Interviewer: The starting design is a 63-residue minibinder: GYREYRFPLDEYEIIIDIFPDDDGNYDVRVSLEDPDDNYLSVNFVDPDYPDPEPLYIRIRLLN

Its target is Staphylococcus arginine--tRNA ligase, possibly just one domain: YAEEPKNKKILLEYVSANPTGDLHIGHARNAAVGDSLANILIAAGYDVTREYYINDAGNHITNLARSIETRFFEALGDTSHEMPADGYYGKDIVEIGKDLAKKHPEMNDYSDEERLKTFRQLGVDYEMDKLKKDLSDFNVHFDNWFSETSLY

Predicted starting complex, target first:
């Protein structure tokens, strides 16, 4: 059913949810529309690259990391810490905190700066792994997962 | 409500239609139409609790 190749390249970016929580229905709609458009463009003979832009820079990632850190401390029995003002309260945040407390309790002995840097990276990794899995369960796949921090 | 997005790509027009149905879902049709009224399309039902938020889709024709 595909047309002859046009020798034209399209970069198609869609979904691009921030790595700070689970996908919601608006993201699922965006994924279905974007995937459908990619398939039609491929059938029309375009060379389509499906891209997910990962907004993994900035203050929302710091808030993610501090939210996870609070749950990490709680899982170790330390309730003296408070969630940040713009913190994330999802079940995923609690799960990450508990998992890290079980697998990497030595992070309790890190300096504040080292712990923040580590939780930023681990938080983004966890959320992106979950997003990729959830999108794959919807049969939505991307060719390029483009990290904003890769620009620096 | 009903929404339609149209934008050009080469000789084609990309058309995205979003129709509310009686069950509180949305029927979505994605189409590519050429000047001779030939087109390809895909349809699906989008379960949607609120009225659809704006779509985020970026298209770049590279070479």
């Amino acid at each position: 059913y595909a047309e002859e190749p046009k020798n034209k390249k399209i970069l198609l970016e869609y979904v691009s949810a921030n790595p700070t929580g689970d996908l919601h229905i608006g993201h699922a709609r965006n994924a279905a529309v974007g995937d459908s458009l990619a398939n039609i463009l491929i059938a029309a003979g375009y060379d389509v690259t499906r891209e997910y832009y990962i907004n993994d820079a900035g203050n929302h990632i710091t808030n993610l990391a501090r939210s996870i850190e609070t749950r990490f401390f709680e899982a170790l029995g330390d309730t003296s810490h408070e969630m940040p003002a713009d913190g994330y309260y999802g079940k995923d945040i609690v799960e990450i905190g508990k998992d890290l407390a079980k697998k990497h309790p030595e992070m309790n002995d890190y300096s504040d700066e080292e712990r923040l840097k580590t939780f930023r990276q681990l938080g983004v990794d966890y959320e992106m792994d979950k997003l990729k899995k959830d999108l794959s369960d919807f049969n939505v796949h991307f060719d390029n997962w483009f990290s904003e921090t890769s620009l620096y | 409500g009903y929404r339609e997005y149209r934008f050009p790509l080469d000789e084609y027009e990309i058309i995205i239609d979003i129709f509310p149905d009686d069950d509180g879902n949305y029927d979505v049709r994605v189409s590519l139409e050429d000047p001779d009224d030939n087109y390809l399309s895909v349809n699906f039902v989008d379960p949607d609790y609120p009225d659809p938020e704006p779509l985020y889709i970026r298209i770049r024709l590279l070479n």

How does the binder sit?

Designer: Its fifth strand and tail pair with the target strand running from K9 to E13. Its sheet covers a target helix, laying hydrophobic side chains against V33, L37 and I40 there. Every effect comes from comparing predicted interfaces, so structures and outcomes are computed, not measured.

Interviewer: In that fifth strand, binder R58 makes a backbone hydrogen bond and a salt bridge with target E13. What does R58D do?

Designer: Predicted affinity rises, and this variant becomes the baseline. The backbone bond stays, and binder Y49 gains contact with target I25. Aspartate puts a like charge near target E13, so the local chemistry doesn't explain the gain.

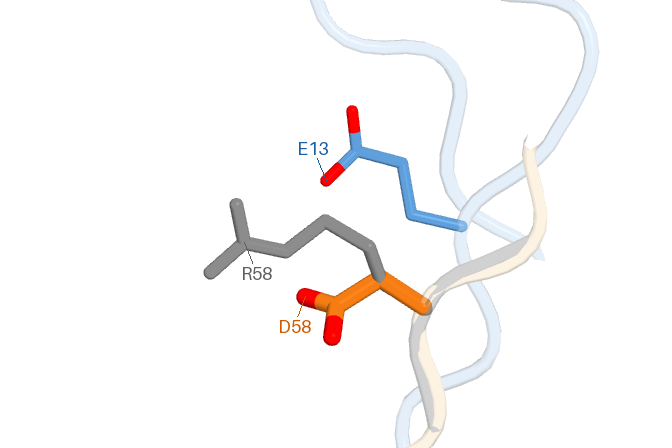
R58D beside target E13, with the old side chain gray, the new one orange and target residues blue. These views use one predicted model apiece and draw its polar contacts as dashes; the text follows the consensus of the predictions, so the two can differ.

Interviewer: What about S41M with L61D? Binder S41 grazes target I40, while binder L61 rests against target K8.

Designer: The pair is predicted to be very damaging, and the binder has no reliable placement. Losing leucine's packing may matter, but neither change is isolated.

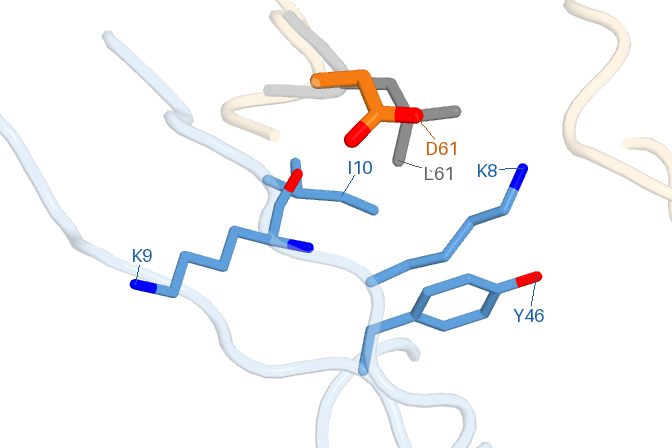
L61D with target K8, K9, I10 and Y46.

Interviewer: And D10E with I14L? The binder's loop aspartate bonds to target K8 and Y46, and its second-strand isoleucine touches target L37.

Designer: That variant is predicted to bind worse. Both new residues keep those partners, though binder L61 loses target K8. Altered side-chain shapes may disturb the fit nearby.

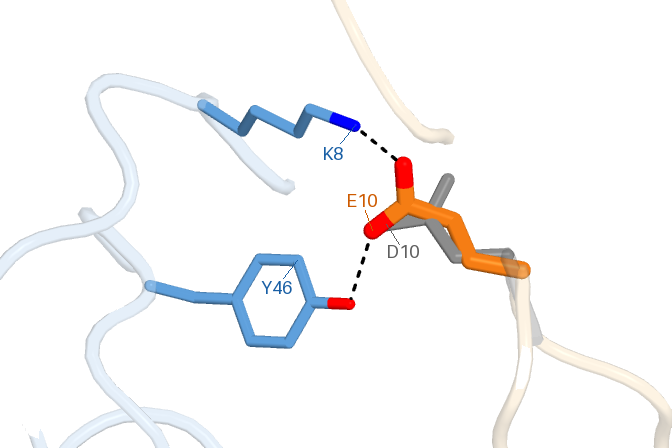
D10E with target K8 and Y46.

Interviewer: Binder loop residue Y56 hydrogen-bonds to target E13 and N30 and touches Y14 and S16. How does Y56H fare?

Designer: It is predicted to be advantageous and joins the baseline. Histidine keeps those partners except target S16. The smaller polar ring may fit more easily beside the target strand.

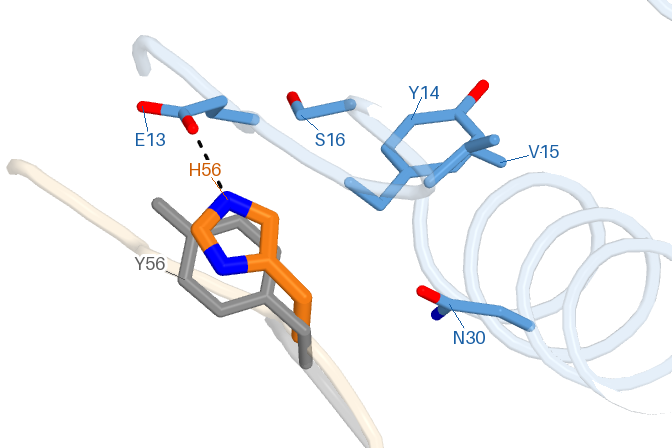
Y56H with target E13, Y14, V15, S16 and N30.

Interviewer: What of S31K with F44W? In the binder's sheet, S31 skims target I40, and F44 lies against target A32 and V33.

Designer: A predicted gain, and both are carried forward. Lysine remains peripheral, while tryptophan also reaches target S36. Broader coverage of the helix is a plausible reason, but the credit belongs to the pair.

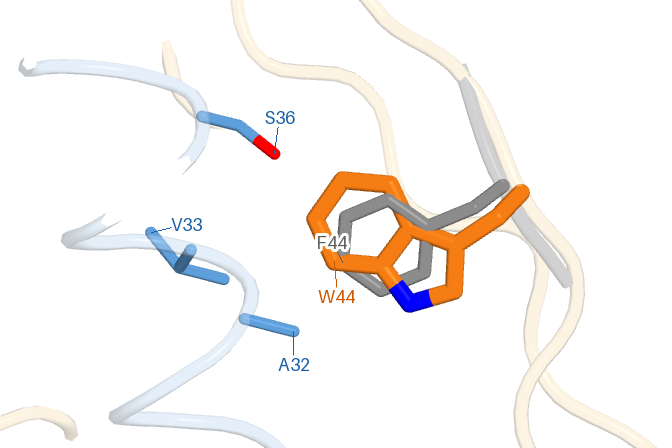
F44W with target A32, V33 and S36.

Interviewer: Binder loop residue Y49 now touches target I25, G26 and R29. What happens with Y49P?

Designer: It is predicted to be tolerated, with no clear gain, so the baseline stays. Binder P49 and D48 make backbone hydrogen bonds to target R29, perhaps offsetting the lost packing.

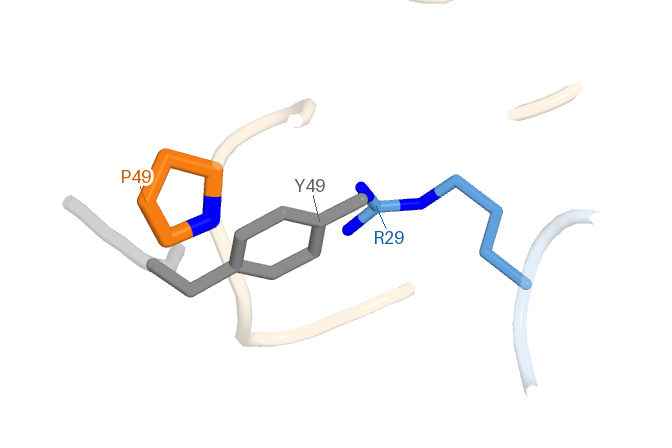
Y49P near target R29, with the old binder laid onto the new pose.

Interviewer: And H56T? The binder's histidine currently contacts target E13, Y14 and N30, and pairs backbones with target V15.

Designer: Predicted affinity falls sharply. Of those contacts, threonine keeps only the backbone bond to target N30. A short, branched side chain probably cannot bridge to the strand.

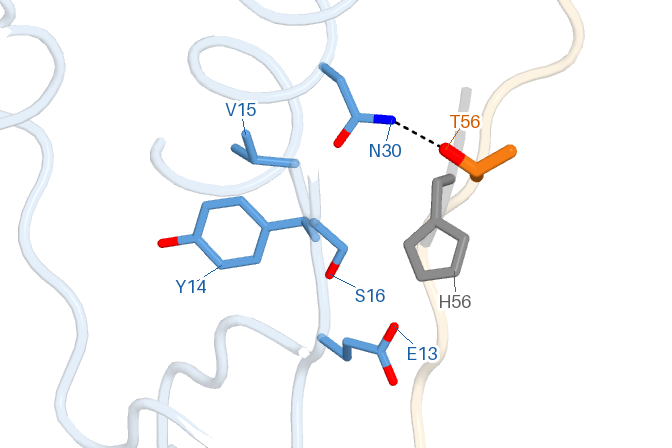
H56T with target E13, Y14, V15, S16 and N30.

Interviewer: Binder L40, in the fourth strand, touches target Y1, I40 and A43. What does L40K do?

Designer: Predicted affinity holds level, and leucine stays. Lysine still lies along the helix and forms a salt bridge with target E3, possibly an even trade for losing target Y1.

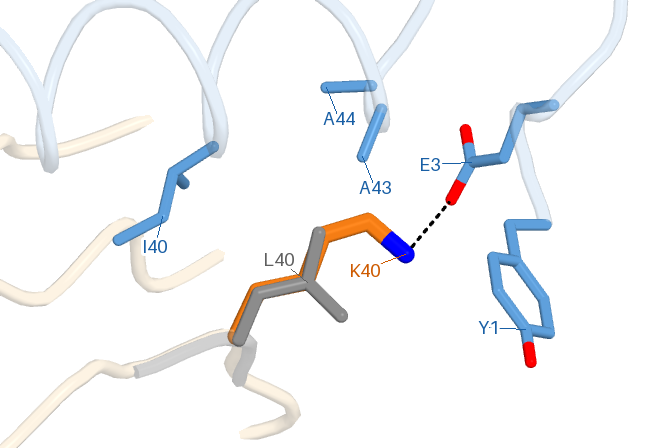
L40K with target Y1, E3, I40, A43 and A44.

Interviewer: Suppose that same L40K comes with N43D, at a binder position with no steady target contact?

Designer: Together they are predicted to be harmful. Lysine bridges to target E3 but leaves target I40. Since L40K alone is neutral, N43D seems responsible, perhaps indirectly, as it has no steady contact either.

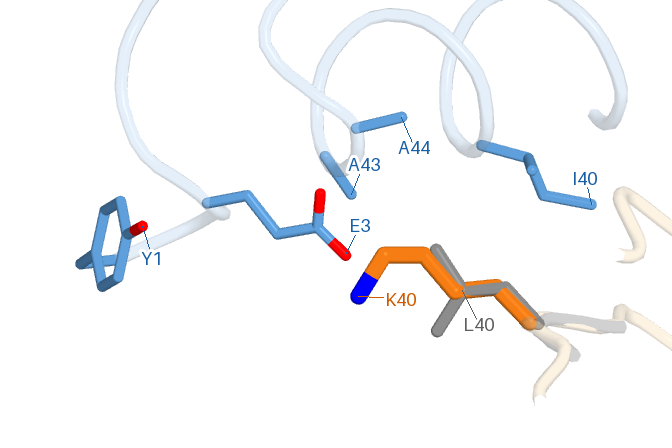
L40K with target Y1, E3, I40, A43 and A44.

Interviewer: In the binder's tail, L62 pairs backbones with target K9 and leans on K9 and L11. What about L62F?

Designer: A predicted loss. Phenylalanine keeps those contacts, but binder I59 shifts from target L37 to L12. The bulkier ring may nudge the fifth strand.

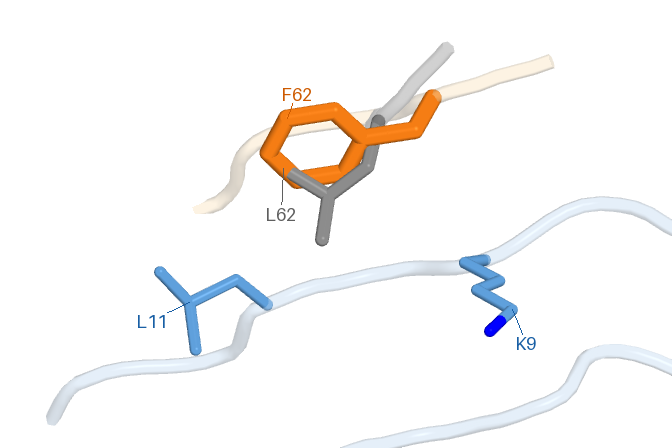
L62F with target K9 and L11.

Interviewer: Binder loop residue L55 nestles against target R29, N30 and V33. How does L55E fare?

Designer: It is predicted to bind far worse. Glutamate finds no steady contact, even with target R29, and several sheet contacts with the helix disappear. This spot appears to need nonpolar packing.

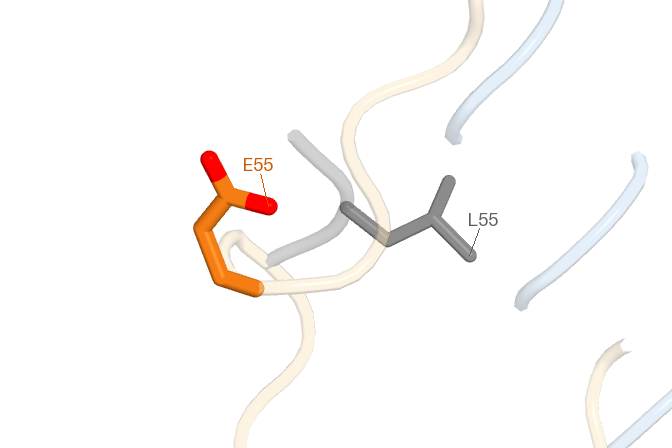
L55E with the old binder laid onto the new pose and no target residue close enough to draw.

Interviewer: What if H56Y restores the binder's tyrosine, where histidine contacts target E13, Y14, V15 and N30?

Designer: The predicted loss is large. Tyrosine retains only the backbone bond to target N30. It reaches the strand in the starting design, so its fit may depend on the changes made since.

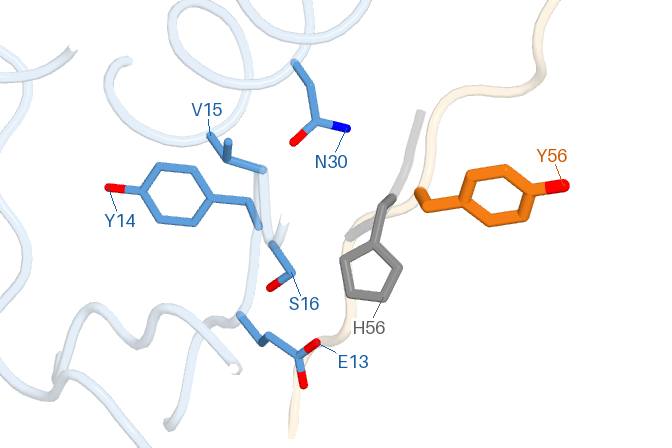
H56Y with target E13, Y14, V15, S16 and N30.

Interviewer: Binder loop residue E53 has no steady target partner. What does E53L do?

Designer: Predicted affinity falls. Leucine only brushes target H24 and G26, so it may add greasy surface while burying little.

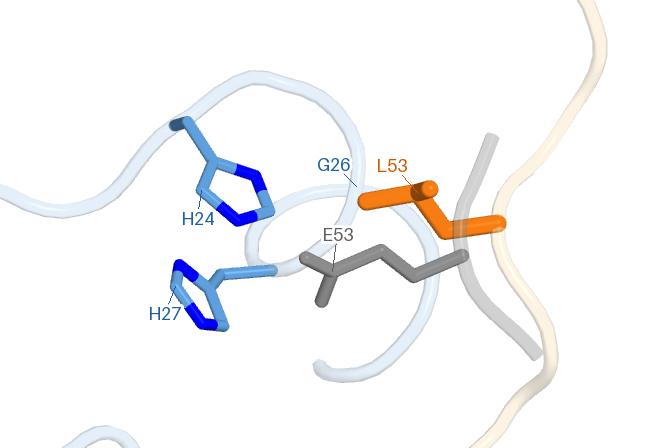
E53L with target H24, G26 and H27.

Interviewer: And Y49T, replacing the binder ring that lies on target I25, G26 and R29?

Designer: It is predicted to be harmless, but isn't carried forward. Threonine touches target I25 and hydrogen-bonds to target R29, suggesting again that a polar bond can substitute for the ring.

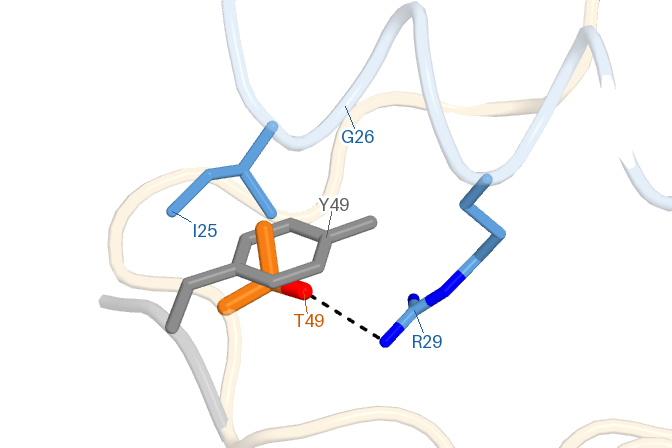
Y49T with target I25, G26 and R29.

Interviewer: What about L40K and Y49P together, whose old residues touch opposite ends of the target helix?

Designer: Predicted binding is about the same, so the baseline stands. The salt bridge to target E3 and backbone bonds to target R29 reappear, apparently balancing lost packing as they do separately.

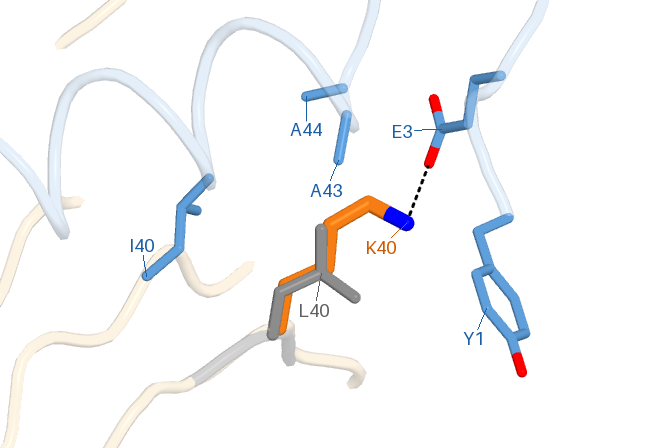
L40K with target Y1, E3, I40, A43 and A44.

Interviewer: Binder I18, in the second strand, rests on target R29. What comes of I18Y?

Designer: It is predicted to be damaging. Tyrosine only grazes target R29 and V33, and binder L55 loses target R29. The ring may be too large to settle there.

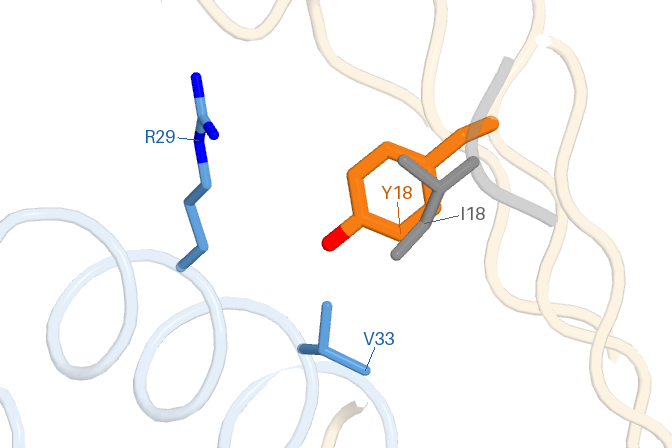
I18Y with target R29 and V33.

Interviewer: Binder R60, in the fifth strand, pairs with target L11 and forms a salt bridge with target E51. And R60Y?

Designer: Predicted affinity falls steeply. Tyrosine keeps the contacts with target L11, but the salt bridge goes, and binder H56 loses target E13 and Y14. The charge pair may help position this whole edge.

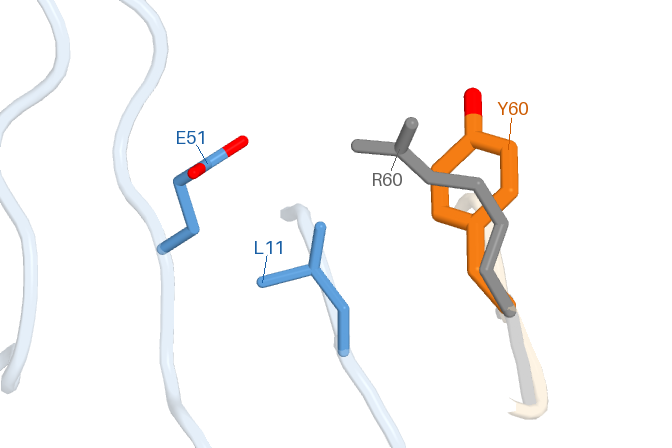
R60Y with target L11 and E51.

Interviewer: Binder V42, in the fourth strand, touches target S36 and I40. What does V42D do?

Designer: It is predicted to be tolerated, without improving on the baseline. Aspartate gives up target I40 but hydrogen-bonds to target S36, whose hydroxyl probably helps accommodate the charge.

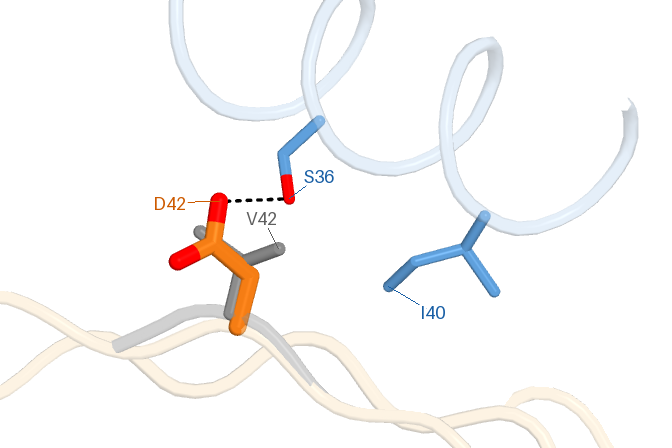
V42D with target S36 and I40.

Interviewer: Which design comes out best overall?

Designer: The one carrying S31K, F44W, Y56H and R58D: GYREYRFPLDEYEIIIDIFPDDDGNYDVRVKLEDPDDNYLSVNWVDPDYPDPEPLHIDIRLLN

It is predicted to bind far better than the start, with a confidently modelled interface.

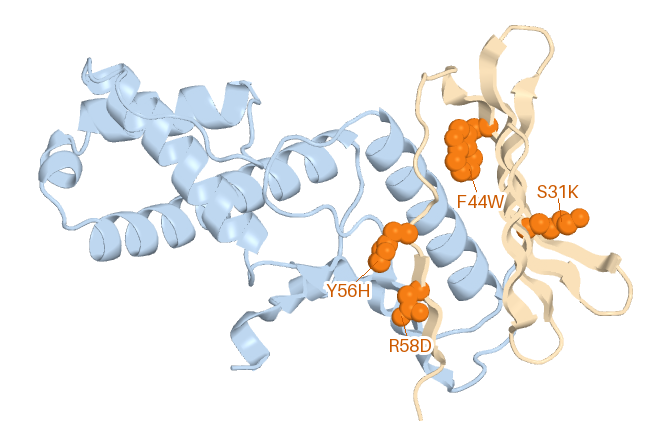
The final complex, with the target pale blue, the binder pale orange and side chains that differ from the start as orange spheres.

Interviewer: So what does this target want from a binder?

Designer: The predictions favor backbone pairing with the target strand through binder positions 56, 58, 60 and 62. Along that edge they prefer histidine at 56, aspartate over arginine at 58, arginine at 60 to reach target E51, and leucine over phenylalanine at 62.

Against the target helix, they favor a nonpolar binder face that includes I18, V30, L32 and L55, with W44 supported only alongside K31. Binder positions 40, 42 and 49 accept polar side chains that find a partner, though without predicted gain. The things to avoid are an acid at 55, threonine or tyrosine at 56, tyrosine at 18 or 60, leucine at 53, and S41M combined with L61D.